# Editing a nanobody against a surface-adhesin E family protein

The target is a surface-adhesin E family protein from an unclassified Burkholderia, possibly just one domain of it.

Target sequence: MKRLFAPVLVSMVLVGTAHSANWQELTRGDHVRLLVDLGSMKFDSAGFVRAWVKWEYDSPQTWTENIRYKTKVVQYNIDCRGGRFDNPAGYIYRSDGTVATSWDLPSPMKSIVPDSVADVVTTGLCAGSR

Starting nanobody, numbered sequentially along the chain: QVQLQESGGGLVQAGGSLRLSCAASGNISSILYMGWYRQAPGKEREFVAGILLVQFEFYADSVKGRFTISRDNAKNTVYLQMNSLKPEDTAVYYCAVKVKPTLRSGRAYQYWGQGTQVTVSS

Folding the sequences together gives this model.
């Protein structure tokens, strides 16, 4: 209700026009789909890509023995020319939408393993790179 | 399976324009990326332009400002508008698509058209 504090200045807002995420499906499996946020996705001339990727499961999954989740949102930082990536941030969400765990800790970039999920994501997001 | 049909190549004088088309059919819901590549005699095939996720356009440095890629999603057709053509643009131009890999295999299949000749005379 935060934007009802005043007249409906739709929106100045807000700034900030709310940049809603623009999730588009990248791929899917039997019980999960992967989406990428086109609204925040960035490319640079050196062949780097930064994007948020979401896993949406049909039913809760186990992260650890005490954490159940249904949604995972992970940031990818991809060196398309070097064939390397890292996941500097991510969020694991419970079925009720609350955050079960998260991280925000850049790590050294690592090689893309063939046929891994990283291979799927980078194959898609690096399609325009040389 | 994705089938590609190219059209629009030909002979044009330097400074002229051509528009290439590539229509996709078959399993079109699986298409992630559509692009154009070219191969001149005695050279390796090189990237020209591409469009990812119907939104993100990419261009080789040699064609930026002269070529424009676009996509008609209703027709699953990608176009390459080529302006200010130079003799160095002479090549066979190939349409390609990359499909979504599956979560069980990271293999991403790529399908090619048969190519269309573009010849730019001086």
């Amino acid at each position: 209700m935060k934007r009802l504090f005043a007249p409906v200045l739709v929106s100045m807002v807000l700034v900030g026009t709310a940049h809603s995420a623009n999730w588009q499906e990248l791929t899917r499996g039997d019980h999960v789909r992967l989406l990428v946020d086109l609204g925040s996705m960035k490319f640079d001339s050196a062949g780097f890509v930064r994007a948020w990727v979401k896993w949406e499961y049909d039913s809760p999954q186990t992260w650890t023995e005490n954490i159940r989740y249904k949604t995972k949102v992970v940031q990818y930082n991809i060196d398309c020319r070097g064939g390397r990536f890292d996941n500097p941030a991510g969020y694991i969400y419970r079925s009720d939408g609350t955050v079960a765990t998260s991280w925000d800790l850049p790590s050294p970039m690592k090689s893309i393993v063939p046929d891994s999920v990283a291979d799927v994501v980078t194959t898609g997001l690096c399609a325009g790179s040389r | 399976q994705v089938q590609l049909q190219e059209s629009g190549g030909g002979l044009v004088q330097a400074g002229g324009s051509l528009r290439l088309s590539c229509a996709a059919s078959g399993n079109i819901s699986s298409i992630l990326y559509m692009g154009w590549y070219r191969q001149a005699p005695g050279k390796e095939r090189e990237f020209v332009a591409g469009i990812l996720l119907v939104q993100f356009e990419f261009y080789a440095d040699s064609v930026k400002g002269r070529f424009t890629i676009s996509r008609d999603n209703a027709k699953n057709t990608v176009y390459l508008q080529m302006n200010s053509l130079k003799p160095e643009d002479t090549a066979v131009y190939y349409c390609a698509v990359k499909v979504k890999p599956t979560l069980r295999s990271g293999r991403a299949y790529q399908y090619w058209g048969q190519g269309t000749q573009v010849t730019v005379s001086s």

Every structure and binding outcome here comes from computation rather than experiment.

## Step 1: p.Phe56Ile and p.Lys98Val

The nanobody's Phe56, in CDR2, rests against target Leu38, Met41 and Phe43. Lys98, in CDR3, touches the target's helical Ala127 and hydrogen-bonds to its backbone.

With both replaced, the design ranks far lower than the starting sequence, which remains the baseline. No reliable binding pose emerges. Valine cannot supply lysine's side-chain hydrogen bond, a plausible cost, but the two replacements cannot be judged separately.

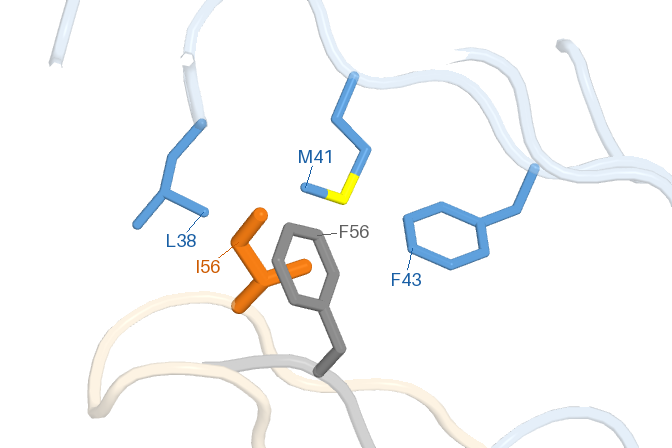
Position 56 in p.Phe56Ile with target Leu38, Met41 and Phe43, showing the old side chain in gray, the new in orange and target residues in blue. The close-ups each come from a single predicted structure, whose polar contacts are dashed; only those that persist from model to model count as bonds in the text.

## Step 2: p.Gln110Arg

Gln110, in CDR3, has no lasting contact with the target.

The ranking is essentially unchanged, and the baseline keeps glutamine. Arginine finds no steady partner either, so its charge probably has little to act on.

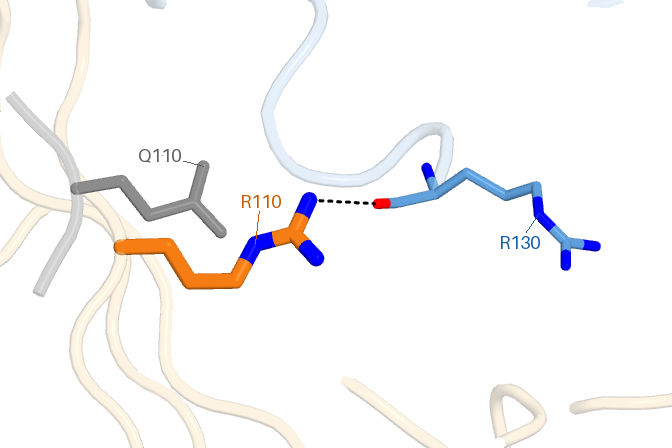
The p.Gln110Arg replacement with target Arg130.

## Step 3: p.Phe56Tyr and p.Phe58Val

Both phenylalanines belong to CDR2. Phe56 covers target Leu38, Met41 and Phe43, while Phe58 meets Phe43 and Gly128.

This pair is predicted to diminish binding and is dropped. The complex is too uncertain to read contacts from. A hydroxyl may sit poorly on this hydrophobic patch, or valine may be too short to stand in for the ring at 58.

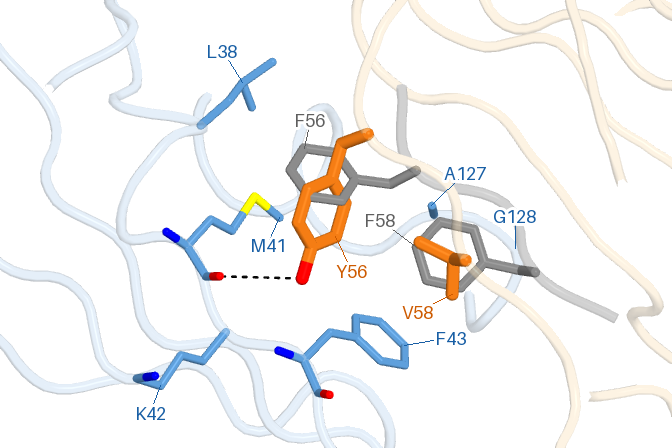
The p.Phe56Tyr and p.Phe58Val replacements with target Leu38, Met41, Phe43 and Gly128.

## Step 4: p.Phe56Ala and p.Lys98Thr

Here Phe56 gives up its ring beside target Leu38, Met41 and Phe43, and a short polar residue replaces the lysine bonded to target Ala127.

The variant ranks far below the baseline and is discarded, with no dependable pose. Alanine offers little hydrophobic surface and threonine lacks lysine's reach, so either could be responsible.

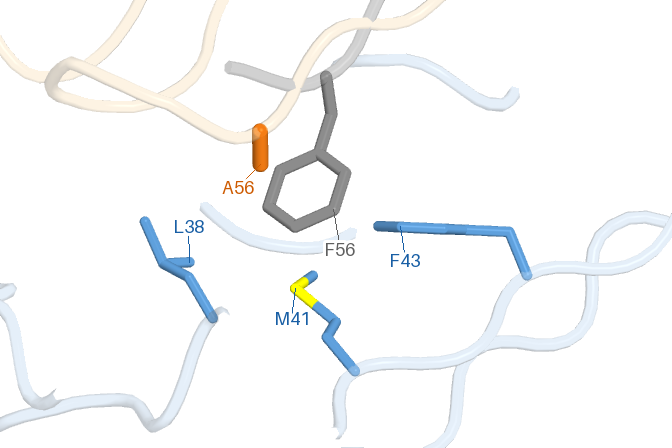
The p.Phe56Ala replacement with target Leu38, Met41 and Phe43.

## Step 5: p.Leu52Tyr

Leu52, in CDR2, leans on Phe43 in a target strand.

Tyrosine alone is predicted to diminish binding sharply, so leucine stays. The nanobody's placement becomes uncertain, perhaps because a large ring with a polar tip does not fit the space leucine fills.

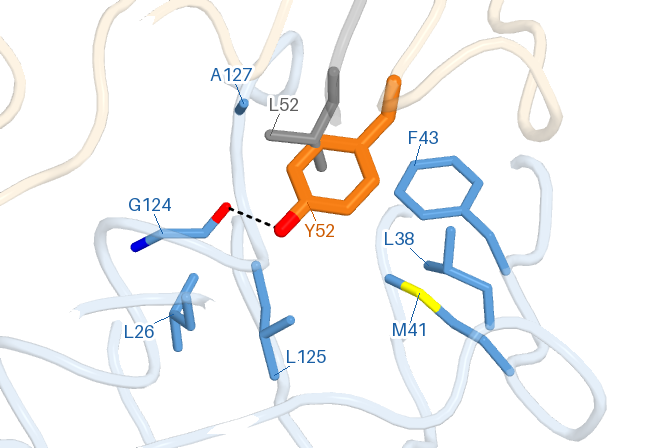
The p.Leu52Tyr replacement among target residues including Met41, Phe43 and Ala127.

## Step 6: p.Phe56Ile and p.Lys100Val

Isoleucine again replaces the Phe56 that contacts target Leu38, Met41 and Phe43. The second replacement falls on CDR3's Lys100, which lies against target Leu26.

The result ranks much lower, and neither is kept. Without a trustworthy pose the cause stays open: both side chains get shorter, and one also loses its charge.

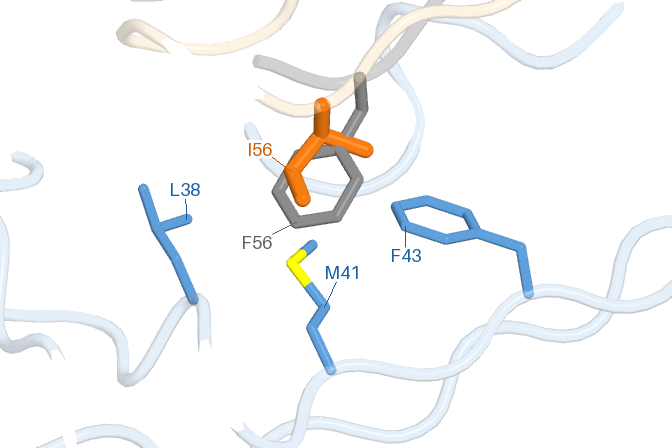
The p.Phe56Ile replacement with target Leu38, Met41 and Phe43.

## Step 7: p.Lys98Tyr and p.Thr102Lys

Lys98 donates its hydrogen bond to target Ala127, while Thr102, also in CDR3, only grazes target Thr27 and Val120.

Together these replacements are predicted to diminish binding greatly, leaving the baseline as it was. No clear pose forms. Every variant lacking Lys98 has fared badly, which suggests its bond matters, although each carries a second replacement.

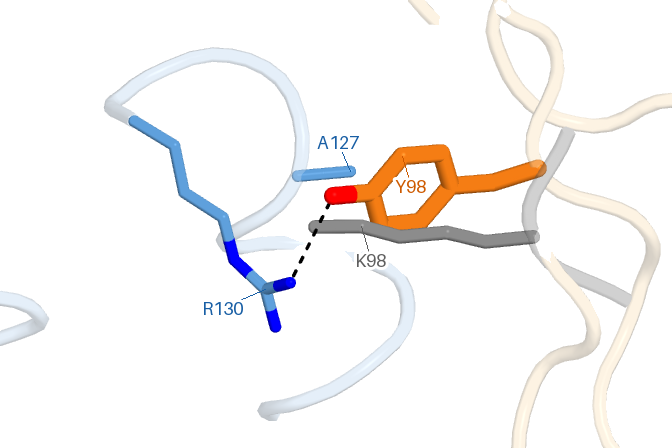
The p.Lys98Tyr replacement with target Ala127 and Arg130.

## Step 8: p.Tyr33Trp and p.Gly106Ala

Tyr33, in CDR1, sits over Ala127 and Gly128 of the target helix. Gly106, in CDR3, makes a backbone hydrogen bond to Asp115 in a target loop.

This design ranks higher and becomes the baseline. Trp33 keeps the same partners, while Ala106 nestles against target Asp119 and Val120, its backbone now bonding to Thr123. Nanobody Lys100 gains a hydrogen bond to the backbone of target Glu25, though Phe47 loses target Arg130 and Phe58 loses Gly128. A broader ring over small residues and a methyl group against the helix could both improve the fit.

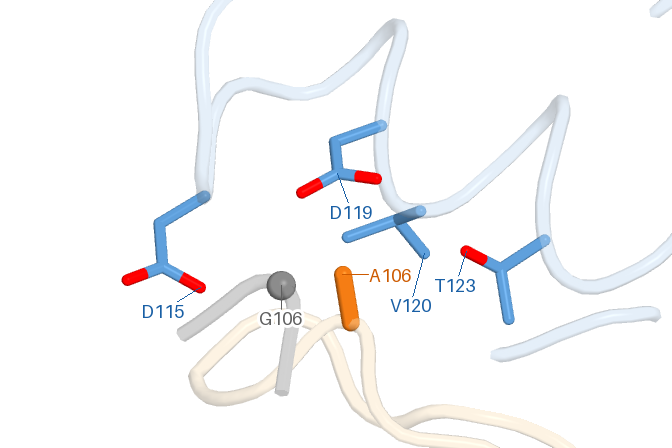
The p.Gly106Ala replacement with target Asp115, Asp119, Val120 and Thr123.

## Step 9: p.Leu52Arg

Arginine takes the place of CDR2's Leu52, the neighbor of target Phe43 in the starting design.

The variant ranks far lower and is set aside, with no convincing pose. Like tyrosine, arginine is bigger and more polar than leucine, so this site seems to prefer a compact hydrophobic residue.

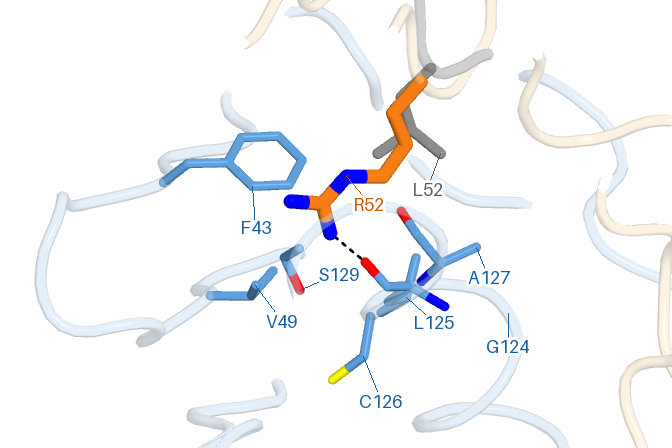
The p.Leu52Arg replacement among target residues including Phe43, Leu125 and Ala127.

## Step 10: p.Val54Gly

Val54, in CDR2, only brushes target Gln24.

Removing its side chain is predicted to boost binding, and Gly54 joins the baseline. The contacts do not explain why: glycine has no steady partner, and nanobody Leu53 loses its contact with target Met41. Extra backbone freedom may let the loop settle more comfortably.

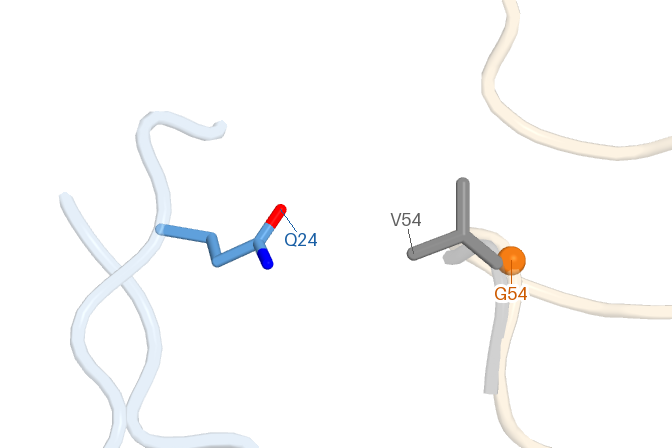
The p.Val54Gly replacement with target Gln24.

## Step 11: p.Lys100Arg and p.Leu103Ser

In CDR3, Lys100 bonds to the backbone of target Glu25 and touches Leu26. Leu103 spreads across target Thr27, Arg28, Gly29 and Leu34.

The double replacement ranks far lower and is not carried forward. The modelled pose is unreliable. Serine removes most of leucine's nonpolar surface, and arginine preserves charge but alters hydrogen-bond geometry, so either may contribute.

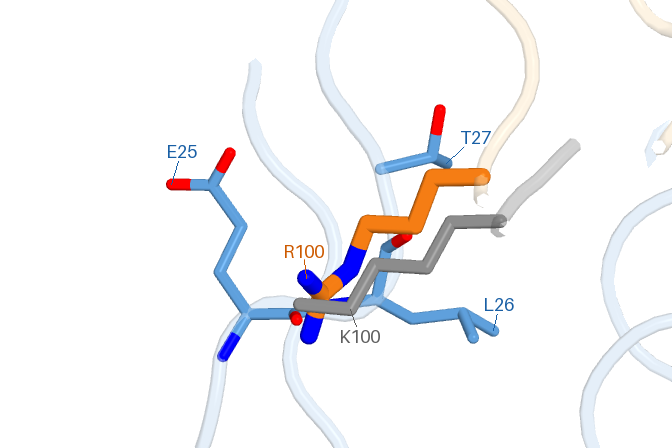
The p.Lys100Arg replacement, laid onto the earlier design's pose, with target Glu25, Leu26 and Thr27.

## Step 12: p.Phe56Val and p.Ser105Asp

Phe56 still lies on target Leu38, Met41 and Phe43. Ser105, in CDR3, has only a glancing contact with target Asp115.

The pair ranks higher, and both enter the baseline. Val56 retains Leu38 and Phe43, while Asp105 makes no stable contact. Nearby, nanobody Leu52 shifts from Phe43 to Met41, and Gln55 gains target Gln24 while losing a hydrogen bond to the backbone of Leu38.

CDR2 appears to repack around the smaller residue, though neither replacement can take sole credit. A ring at 56 is evidently dispensable in this setting, so the earlier losses may reflect the accompanying replacements or the different baseline.

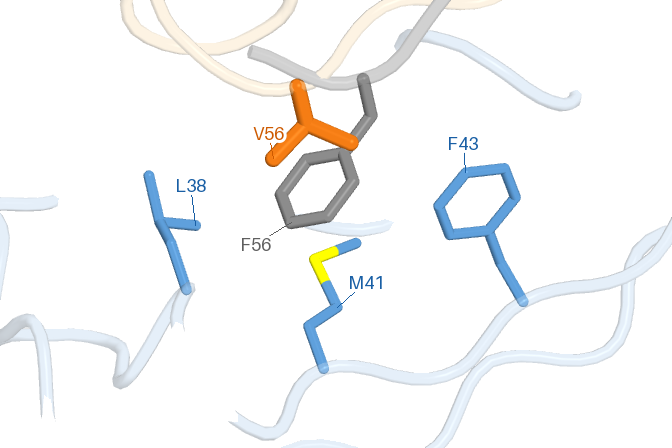
The p.Phe56Val replacement with target Leu38, Met41 and Phe43.

## Step 13: p.Pro101Tyr

CDR3's Pro101 tucks against Val120, Thr123 and Gly124 of the target helix, and its backbone hydrogen-bonds to target Thr27.

Tyrosine is predicted to diminish binding severely, so proline remains. No well-defined complex results. Proline probably holds the loop in shape while fitting a space too tight for tyrosine.

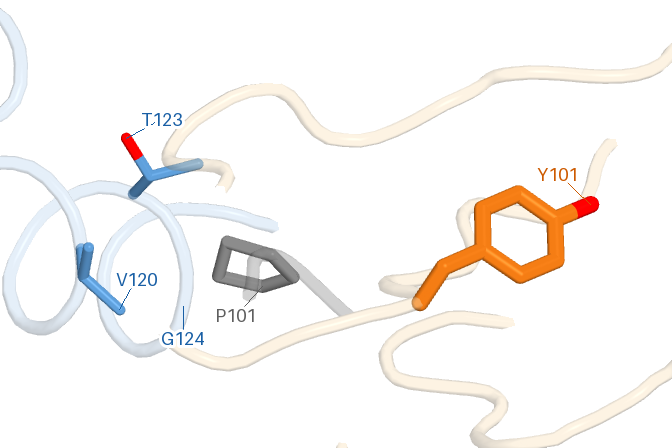
The p.Pro101Tyr replacement, laid onto the earlier design's pose, with target Val120, Thr123 and Gly124.

## Step 14: p.Leu103Val

Leu103 reaches from CDR3 to Thr27, Arg28 and Leu34 on the target's strands.

The valine variant ranks lower, and the baseline holds. Val103 contacts only Gly29, in a target loop. Valine is hydrophobic too, so the likely shortfall is reach, which also fits the earlier result with serine.

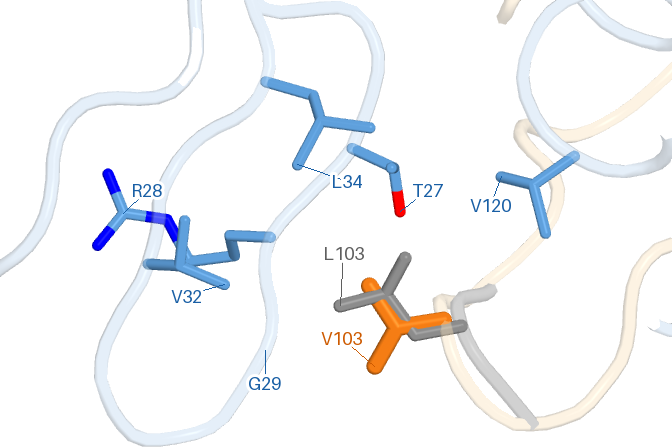
The p.Leu103Val replacement with target Thr27, Arg28, Gly29 and Leu34.

## Step 15: p.Ala106Gly

This replacement reverses half of step 8. Ala106 touches target Asp119 and Val120 and has a backbone bond to Thr123.

Going back to glycine ranks far lower, so alanine stays. Gly106 merely skims Val120 and Thr123, without the hydrogen bond. Nanobody Leu103 picks up Val120, while Gln55 loses target Gln24. This isolates alanine's value in the current baseline: its methyl group likely adds packing and steadies the backbone for bonding.

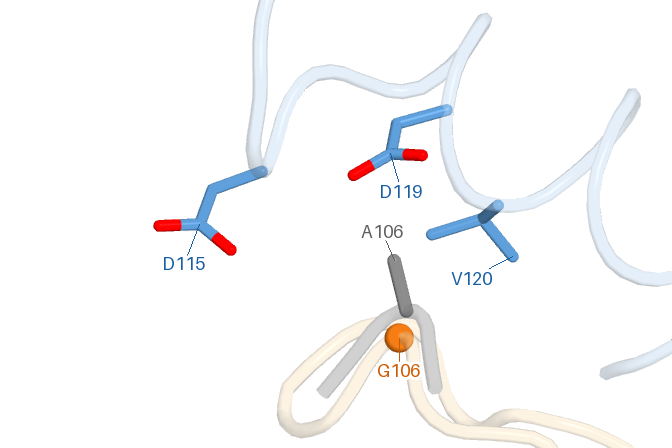
The p.Ala106Gly replacement with target Asp115, Asp119 and Val120.

## Step 16: p.Trp33Gly and p.Leu52Ile

Trp33 in CDR1 covers target Ala127 and Gly128, and Leu52 in CDR2 touches target Met41.

A steep drop in rank follows, and both replacements are dropped. Gly33 has no persistent contact, Ile52 meets Ala127 instead of Met41, and nanobody Lys100 loses its bond to target Glu25. Removing the ring plausibly leaves a gap over the helix, but isoleucine's different branching may also matter.

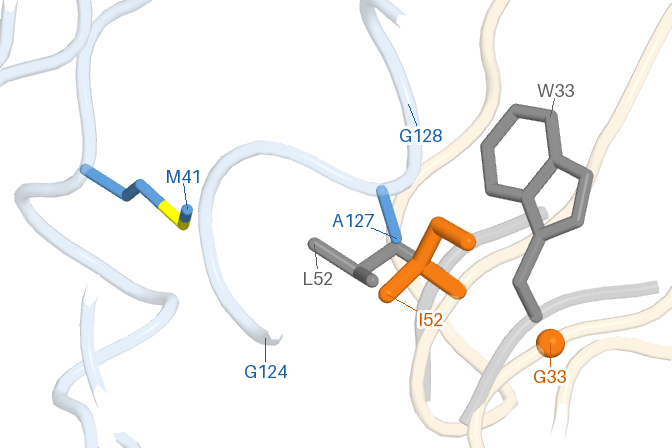
The p.Trp33Gly and p.Leu52Ile replacements with target Met41, Gly124, Ala127 and Gly128.

## The resulting design

The best design is the baseline from step 12, carrying p.Tyr33Trp, p.Val54Gly, p.Phe56Val, p.Ser105Asp and p.Gly106Ala. It ranks far higher than the start, and its interface is predicted with confidence.

Final sequence: QVQLQESGGGLVQAGGSLRLSCAASGNISSILWMGWYRQAPGKEREFVAGILLGQVEFYADSVKGRFTISRDNAKNTVYLQMNSLKPEDTAVYYCAVKVKPTLRDARAYQYWGQGTQVTVSS

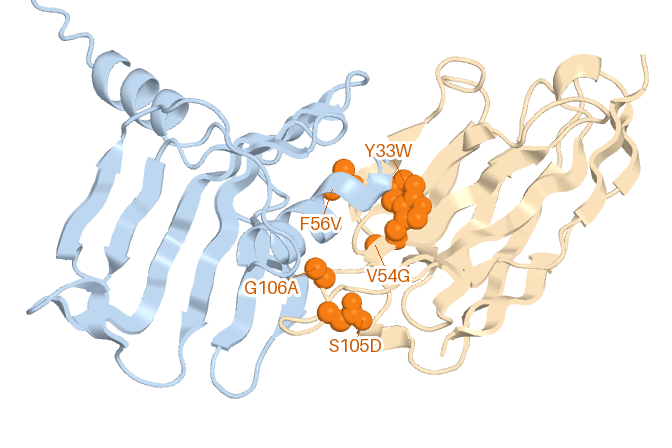
The final complex, with the target in pale blue, the nanobody in pale orange and side chains that differ from the start as orange spheres.

## What this target wants from a binder

Along the target helix from Asp119 to Gly128, the predictions favor close nonpolar packing supported by hydrogen bonds. The nanobody supplies leucine at 32, an aromatic ring at 33, proline at 101 and alanine at 106, with Lys98 reaching the backbone of target Ala127.

On the target's strands, they favor a hydrophobic side chain with leucine's reach at 103, plus hydrogen bonds from Lys100 to Glu25 and from Pro101's backbone to Thr27. The patch of target Leu38, Met41 and Phe43 suits the hydrophobic CDR2 residues Leu52, Leu53, Val56 and Phe58. Beside them, Gln55 bonds to target Asn22, and glycine is preferred to valine at 54.

The predictions argue against large polar residues at 52, bulk at 101, shortening 103 and glycine at 106. Removing the ring at 33 or either lysine at 98 and 100 also looks risky, though that evidence comes only from paired replacements.